User: How does this antibody Fv sit on its target, a DUF982 domain-containing protein from Rhizobium tubonense?

Starting design: VH: QVQLVQSGAEVKKPGSSVKVSCKASGGRIRLLLISWVRQAPGQGLEWMGWIYAVLDLANYAQKFQGRVIITADESSNTAYMELNSLKSEDTAVYYCAKLQKYYKDPGDYVLTLALDIWGQGTMVTVSS VL: DIVLTQTPLSLPVSLGDQASISCRSSQSLLSSNRSTYFHWYLQKPGQSPKLLIYKASNRESGVPDRFSGSGSGTDFTLKISRVEAEDLGVYFCSQARNRRSTTFGAGTKLELK

Target: MQEQNRPSLIFTARKSLWRWEIKRMLSDMDWSRGIYVSTTGAEVFQLIDNTRSALKLLMNAWPVSDGRQFVNAMVLCQSVLDGQLDPDRARDAFIEAAWEANVVVRERAKSHP

Predicted complex (target, then binder):
Amino acid sequence: MQEQNRPSLIFTARKSLWRWEIKRMLSDMDWSRGIYVSTTGAEVFQLIDNTRSALKLLMNAWPVSDGRQFVNAMVLCQSVLDGQLDPDRARDAFIEAAWEANVVVRERAKSHP
Amino acid sequence: QVQLVQSGAEVKKPGSSVKVSCKASGGRIRLLLISWVRQAPGQGLEWMGWIYAVLDLANYAQKFQGRVIITADESSNTAYMELNSLKSEDTAVYYCAKLQKYYKDPGDYVLTLALDIWGQGTMVTVSS
Amino acid sequence: DIVLTQTPLSLPVSLGDQASISCRSSQSLLSSNRSTYFHWYLQKPGQSPKLLIYKASNRESGVPDRFSGSGSGTDFTLKISRVEAEDLGVYFCSQARNRRSTTFGAGTKLELK
């Protein structure tokens, strides 16, 4: 069998990728319940259901450039993305930042137990 | 405390490229907003762009769009700035710097967006 | 693009003098929540720039209280109540109003007469 390198390389690469993928997967886990958000007030909503998307919105499209809850949400999102905090903690902080900024938020019931 | 240590001086010919490294310690490069700023001899500071690797986001000053590529490598904890098609006008000291996103007091965060930690600088000389 | 204009470009002083450096923005730097992302840096000879004042008026840790920043909107001032030898160098103002980019003033060289 002249494919010994393929299984060995895949196994070695899979092991190294496994540690990276586990950390990235944990940091990118969906929130237990997504949030519909409108930053324009025009009733056009987008679904935010993970920490990366929330942090991108805070950085790129947030209607205010400061605020206690805004900054706290960015900090907690970063802690989740560092693998140090439960993703739902960032979700809760994001909701508080939205209320502070008068960003419209709607929670949809998902069929989760 | 975060520290940023840059690669050594480089001498380049016009038309070539340079890739300057910026290694972080005391923090994960993936979670740092790293800006690149250059300073030609006797001149002021010129912002080139930034990277926020955890979000796969980078932004470049219009002047450098198309010539600069800013990247980060989490495994080596290092950010890189690559400048292509070098000209004599690109002779400068190149700095990496960390964007200060917040400063915490007990129960209160402040967003500053200042460049609070700077690398030592990398002299790039482009001789024609 | 926002242009920052510093005056003077060169400021000769004697030790113990009061010094005043101005920076004017081509556009207002006030955000919707009245935050101002305007900063001062000092670059001493042969060194990297160092953050001195953030958000117009806040001293960075370790910066002596003889430094003070003021202003809002378009006009900003850095004052040094009693210049010391360690204060010599080039002072740069900067702005990050849109949170996505930074621009700098041309610099003011504080030097001995």
């Amino acid at each position: 069998m002249q494919e010994q390198n393929r299984p060995s390389l895949i196994f070695t690469a899979r092991k190294s990728l496994w540690r990276w993928e586990i950390k990235r997967m944990l940091s990118d886990m969906d929130w237990s319940r997504g949030i519909y958000v409108s930053t324009t007030g025009a009733e056009v909503f987008q679904l935010i259901d993970n920490t990366r998307s929330a942090l991108k919105l805070l950085m790129n499209a947030w209607p205010v450039s400061d605020g206690r809850q805004f900054v706290n949400a960015m900090v907690l999102c970063q802690s989740v993305l560092d693998g140090q905090l439960d993703p739902d903690r960032a979700r809760d902080a994001f909701i508080e930042a939205a209320w502070e900024a008068n960003v419209v938020v709607r929670e949809r019931a998902k069929s989760h137990p | 405390q975060v520290q940023l240590v840059q690669s050594g001086a480089e001498v380049k010919k016009p038309g070539s490229s340079v890739k300057v490294s910026c290694k972080a310690s005391g923090g994960r490069i993936r979670l740092l907003l790293i800006s690149w700023v250059r300073q030609a001899p006797g001149q002021g500071l010129e912002w080139m762009g930034w990277i926020y690797a955890v979000l796969d986001l980078a932004n470049y000053a219009q002047k450098f769009q198309g010539r600069v590529i800013i990247t980060a490598d989490e495994s080596s904890n290092t950010a890189y700035m690559e400048l292509n098609s070098l000209k004599s006008e690109d002779t400068a000291v190149y700095y990496c710097a960390k964007l200060q996103k917040y400063y915490k007091d007990p129960g209160d965060y402040v967003l500053t967006l200042a460049l609070d930690i700077w690398g030592q600088g990398t002299m790039v000389t482009v001789s024609s | 693009d926002i242009v920052l204009t510093q005056t003077p470009l060169s400021l000769p002083v004697s030790l113990g003098d009061q010094a005043s450096i101005s920076c004017r923005s081509s556009q207002s730097l006030l955000s919707s929540n009245r935050s101002t992302y305007f900063h001062w840096y000092l670059q001493k000879p042969g060194q990297s720039p160092k953050l001195l004042i953030y958000k117009a008026s806040n001293r960075e840790s370790g910066v002596p209280d003889r430094f003070s920043g003021s202003g809002s909107g378009t006009d900003f001032t850095l004052k040094i109540s009693r210049v010391e030898a360690e204060d010599l160098g080039v002072y740069f103002c900067s702005q990050a109003r849109n949170r996505r980019s930074t621009t700098f003033g041309a610099g003011t060289k504080l030097e001995l007469k």

Advisor: It covers a mostly helical face. Numbering sequentially along each chain, heavy-chain Tyr52 lies against target Leu55 and Met59 and hydrogen-bonds to Gln78, while heavy-chain Asp108 pairs with target Arg68. The light chain meets the target loop at Ser65 and Asp66. All structures and outcomes here are computed, not measured, and reflect how a prediction model rates each variant's interface.

User: With that as the template, what do heavy-chain Leu55Asp and Asp108Asn do?

Advisor: Computed binding drops sharply, and the model cannot place the antibody reliably. Heavy-chain Leu55 rests against target Leu55 and Lys56, so putting charge there may be costly, as may neutralizing the partner of target Arg68.

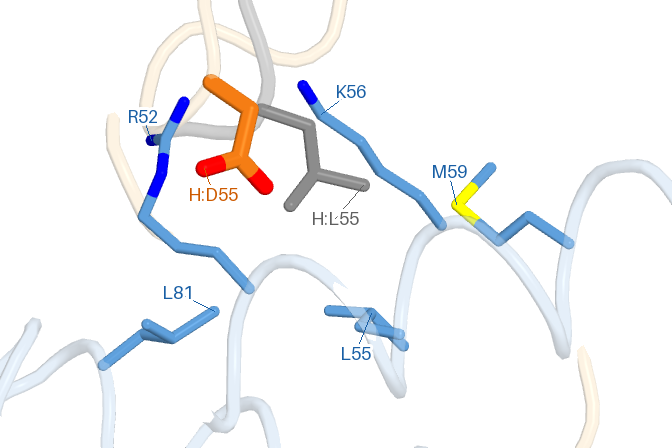
Heavy-chain Leu55Asp overlaid on the template pose near target Leu55 and Lys56, with the old side chain gray, the new orange and target residues blue. Dashes in these pictures mark polar contacts in a single prediction; the discussion ignores those that don't recur across predictions.

User: What about heavy-chain Leu33Ile and Leu55Glu?

Advisor: They score far below the template, with no dependable pose. Heavy-chain Leu33 only grazes target Met59, so the likelier problem is another acid replacing a nonpolar contact.

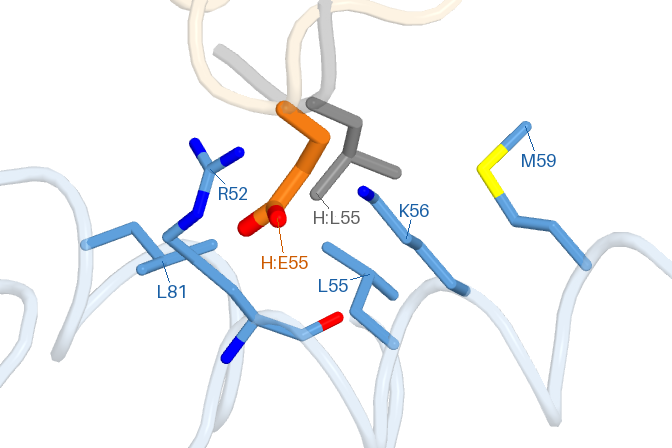
Heavy-chain Leu55Glu overlaid on the template pose near target Leu55 and Lys56.

User: And heavy-chain Tyr52Phe with light-chain Arg100Glu?

Advisor: The model finds binding much less likely and the pose uncertain. Phenylalanine lacks the hydroxyl that bonds to target Gln78, and glutamate reverses the charge of a residue bonded to target Asn60. Either could matter.

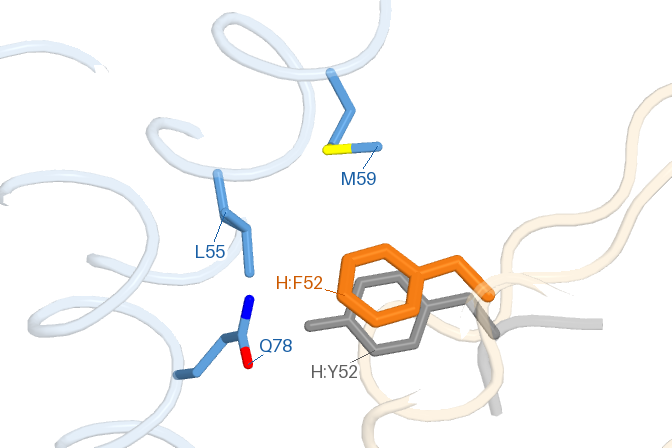
Heavy-chain Tyr52Phe beside target Leu55, Met59 and Gln78.

User: How do heavy-chain Asp108Glu and light-chain Asn33Arg fare?

Advisor: Computed binding goes up, and this becomes the template. The longer glutamate keeps the salt bridge to target Arg68. The new arginine gives up a hydrogen bond to target Ser65 and lies along Asp66 and Gly67, where positive charge may suit the nearby acid. Light-chain Arg99 also gains a bond to target Met59's backbone. Neither substitution can be credited alone.

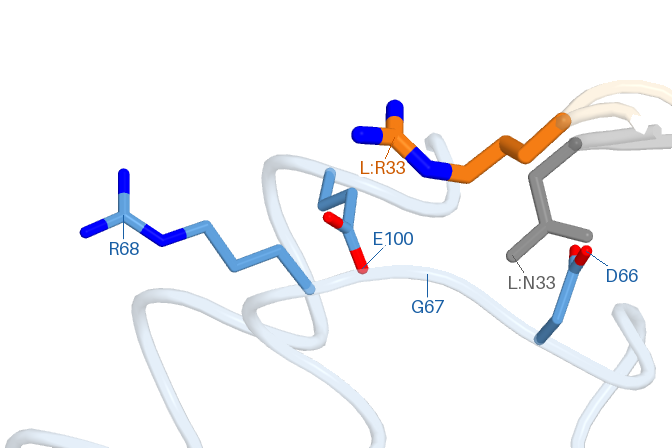
Light-chain Asn33Arg in the new pose near target Asp66, Gly67 and Arg68.

User: What follows from heavy-chain Tyr52Leu and Leu55Ile?

Advisor: The variant is far inferior by the score. Both residues keep their packing partners, but position 52 loses its hydrogen bond to target Gln78, and position 55 its backbone bond to target Lys56. Nonpolar contact alone seems insufficient here.

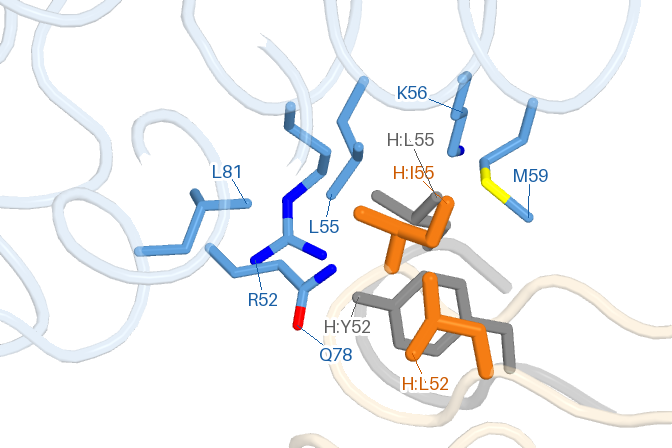
Heavy-chain Tyr52Leu and Leu55Ile among target Leu55, Lys56, Met59 and Gln78.

User: And heavy-chain Lys101Asn with Glu108Trp?

Advisor: Computed binding goes down. The short asparagine hardly reaches target Gln78, to which lysine hydrogen-bonds. Tryptophan leans on target Arg68 but cannot form the salt bridge, a plausible cost.

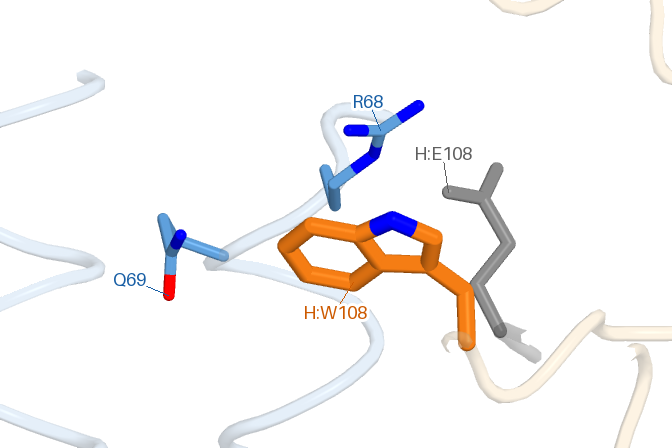
Heavy-chain Glu108Trp beside target Arg68 and Gln69.

User: What about heavy-chain Lys101Met and Val110Tyr?

Advisor: This step scores above the template and replaces it. Methionine trades the bond to target Gln78 for contact with target Met59, suggesting that a flexible nonpolar side chain suits this spot. Tyrosine, like valine, only brushes target Val71, so contacts leave its contribution unclear. Heavy-chain Glu108 also settles against target Arg68.

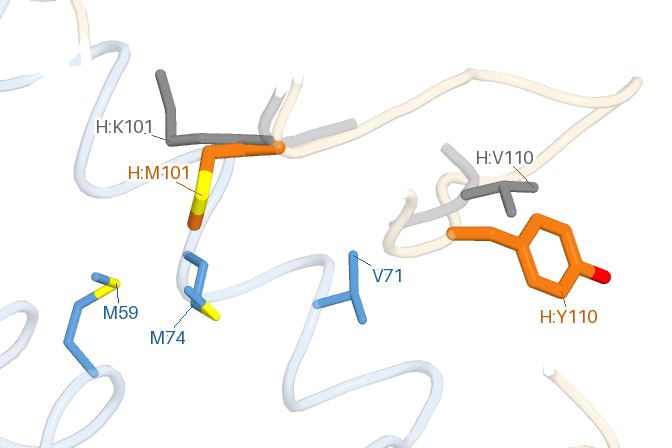
Heavy-chain Lys101Met and Val110Tyr in the new pose near target Met59, Val71 and Met74.

User: How about heavy-chain Leu31Phe and Tyr102Ser?

Advisor: Computed binding falls steeply, and the pose shifts. Phenylalanine keeps contact with target Asp82 and adds Gln78, but the small serine loses tyrosine's hold on target Met74 and Val75. Heavy-chain Met101 and Leu111 lose nonpolar contacts too, so the ring may help seat their loop.

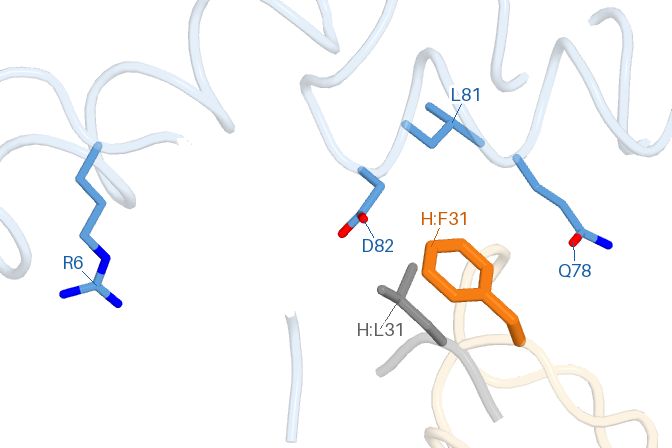
Heavy-chain Leu31Phe near target Gln78, Leu81 and Asp82.

User: And heavy-chain Tyr52Lys with Tyr102Thr?

Advisor: By the model, this is far less likely to bind, and no reliable pose emerges. It removes the rings covering target Leu55, Met59, Met74 and Val75, a hydrophobic surface that lysine and threonine probably match poorly.

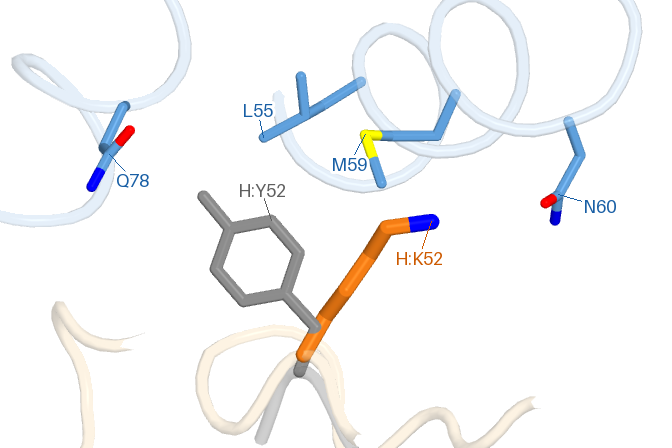
Heavy-chain Tyr52Lys overlaid on the template pose near target Leu55, Met59 and Gln78.

User: What do heavy-chain Leu31Thr and Tyr102Thr do?

Advisor: They score far below the template. Position 31 now only skims target Gln78 and Asp82, while position 102 lets go of target Met74 and Val75. Heavy-chain Leu111 also leaves target Val71. The threonines may be too short to fill these spaces.

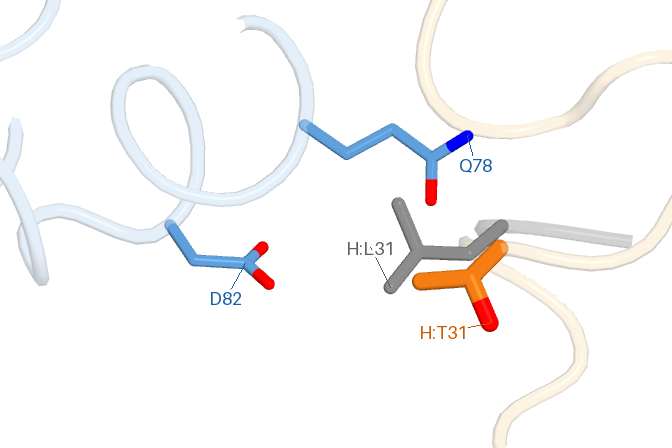
Heavy-chain Leu31Thr in the new pose near target Gln78 and Asp82.

User: What happens with heavy-chain Tyr52Pro and Glu108Asn?

Advisor: Computed binding goes far down, and the antibody sits differently. Proline meets target Leu26 instead of tyrosine's partners, and asparagine loses target Arg68. Proline's restricted backbone may also disturb its loop.

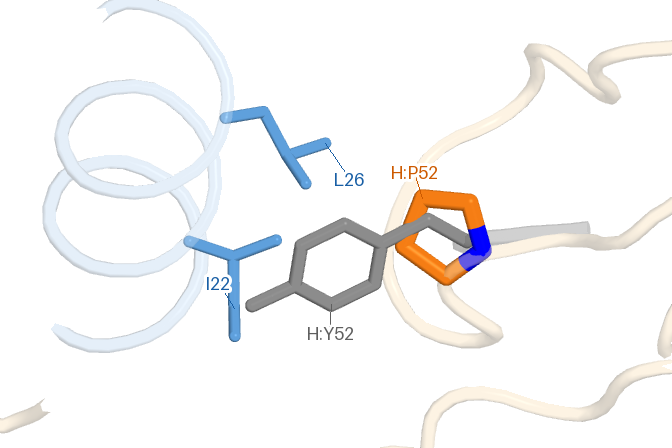
Heavy-chain Tyr52Pro in the new pose near target Ile22 and Leu26.

User: And heavy-chain Tyr102Val with light-chain Arg100Pro?

Advisor: The pair is much inferior by the score. Valine reaches target Val75 but no longer Met74, and proline forfeits arginine's hydrogen bond and packing with target Asn60. Contacts with target Phe70 and Val71 also lapse, suggesting wider loosening.

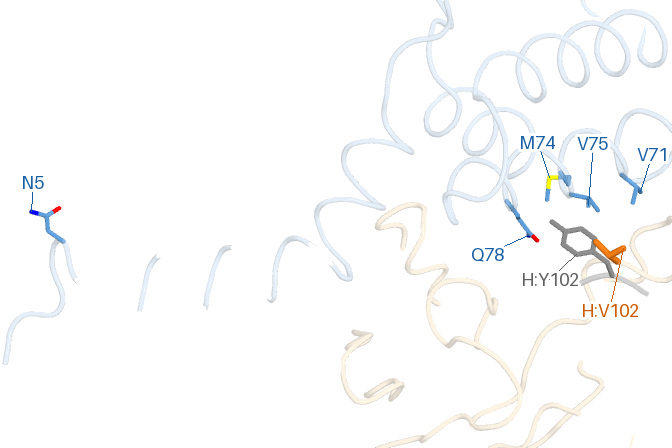
Heavy-chain Tyr102Val near target Val71, Met74 and Val75.

User: How do heavy-chain Tyr52Arg and light-chain Ser31Tyr compare?

Advisor: They score far lower. Arginine preserves the bond to target Gln78 but loses Leu55 and Met59, so that bond alone seems insufficient. The light-chain tyrosine lies against target Ser65 and Asp66 without serine's hydrogen bond to Asp66, another possible cost.

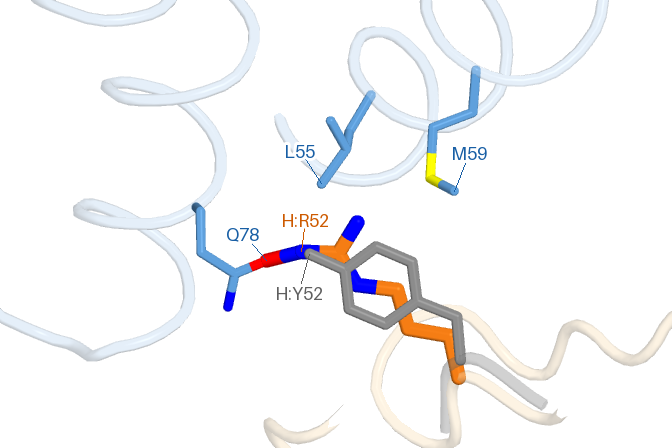
Heavy-chain Tyr52Arg beside target Leu55, Met59 and Gln78.

User: What about heavy-chain Leu33Val and light-chain Glu60Tyr?

Advisor: The variant is superior by the score and becomes the template. Valine drops leucine's faint touch on target Met59, and light-chain position 60 makes no consistent contact before or after. Hydrogen bonds appear elsewhere: heavy-chain Arg30 to target Ser27, heavy-chain Asn59 to target Asn60, and light-chain Arg33's backbone to target Asp66. The benefit may be indirect, since the substituted residues' own contacts do not explain it.

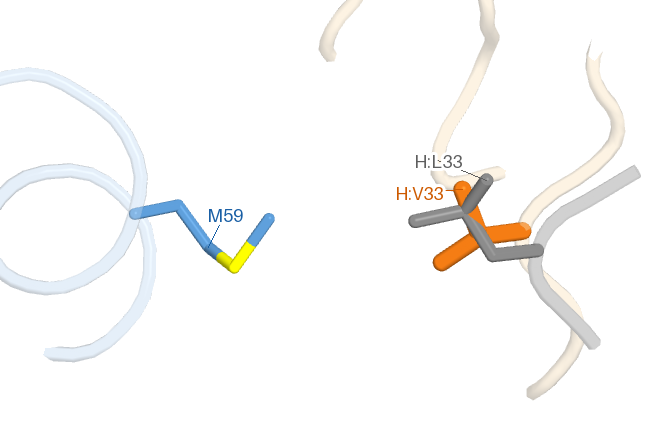
Heavy-chain Leu33Val near target Met59.

User: What do heavy-chain Leu31Thr and Tyr102Thr do on this template?

Advisor: Computed binding goes down, though less steeply than on the earlier one. Position 31 keeps its contact with target Asp82 and adds a hydrogen bond, while position 102 holds target Val75 but loses Met74. The cost of these substitutions apparently depends on their surroundings.

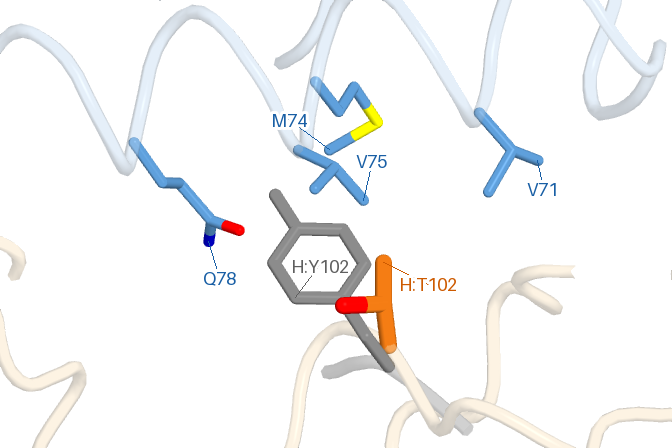
Heavy-chain Tyr102Thr near target Met74 and Val75.

User: And heavy-chain Leu57Gln with Leu111Trp?

Advisor: Binding becomes far less likely, by the model. Glutamine exchanges packing against target Lys56 and Asn60 for a hydrogen bond to Asn60. Tryptophan keeps target Met74 but trades Val71 for Met59. Its bulk may displace neighbors, as heavy-chain Arg30 and Asn59 lose their recently gained bonds.

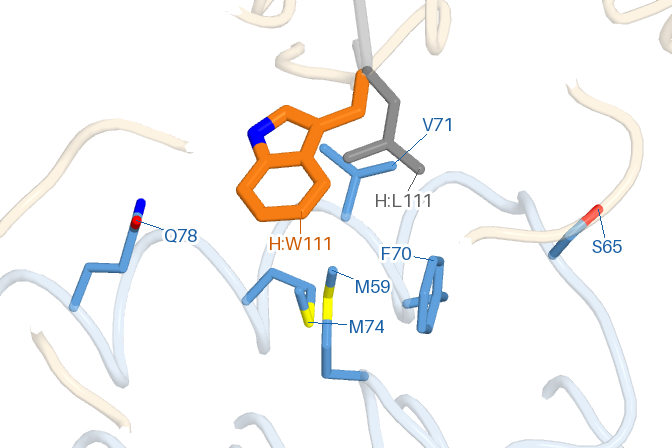
Heavy-chain Leu111Trp among target Met59, Val71 and Met74.

User: Which design is best overall?

Advisor: The one carrying heavy-chain Leu33Val, Lys101Met, Asp108Glu and Val110Tyr with light-chain Asn33Arg and Glu60Tyr. It scores far above the start, and its interface is confidently predicted.

Its sequence: VH: QVQLVQSGAEVKKPGSSVKVSCKASGGRIRLLVISWVRQAPGQGLEWMGWIYAVLDLANYAQKFQGRVIITADESSNTAYMELNSLKSEDTAVYYCAKLQMYYKDPGEYYLTLALDIWGQGTMVTVSS VL: DIVLTQTPLSLPVSLGDQASISCRSSQSLLSSRRSTYFHWYLQKPGQSPKLLIYKASNRYSGVPDRFSGSGSGTDFTLKISRVEAEDLGVYFCSQARNRRSTTFGAGTKLELK

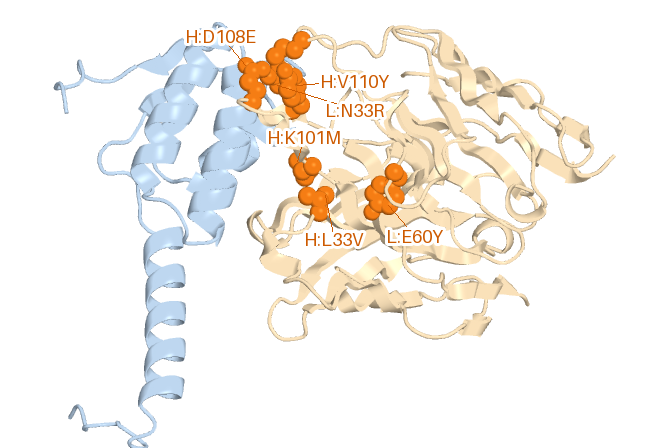
The whole final complex, with the target pale blue, the binder pale orange and the substituted side chains as orange spheres.

User: What does this target want from a binder?

Advisor: The predictions favor nonpolar cover over its helices, secured by hydrogen bonds. Heavy-chain Tyr52 supplies both, with a ring for target Leu55 and Met59 and a hydroxyl for Gln78. Heavy-chain Tyr102 spans target Met74 and Val75, supported by a methionine at heavy-chain 101 and leucines at 31, 55, 57 and 111.

Around the target loop, they favor complementary charges: heavy-chain Glu108 for target Arg68, and light-chain Arg33 for target Asp66. Light-chain Ser31 also bonds to Asp66, while light-chain Arg99 and Arg100 bond to the target backbone.

They disfavor replacing either of those tyrosines, putting an acid at heavy-chain 55, removing the acid at heavy-chain 108, or giving up light-chain Arg100. Because every step pairs substitutions, each single-position preference remains an inference.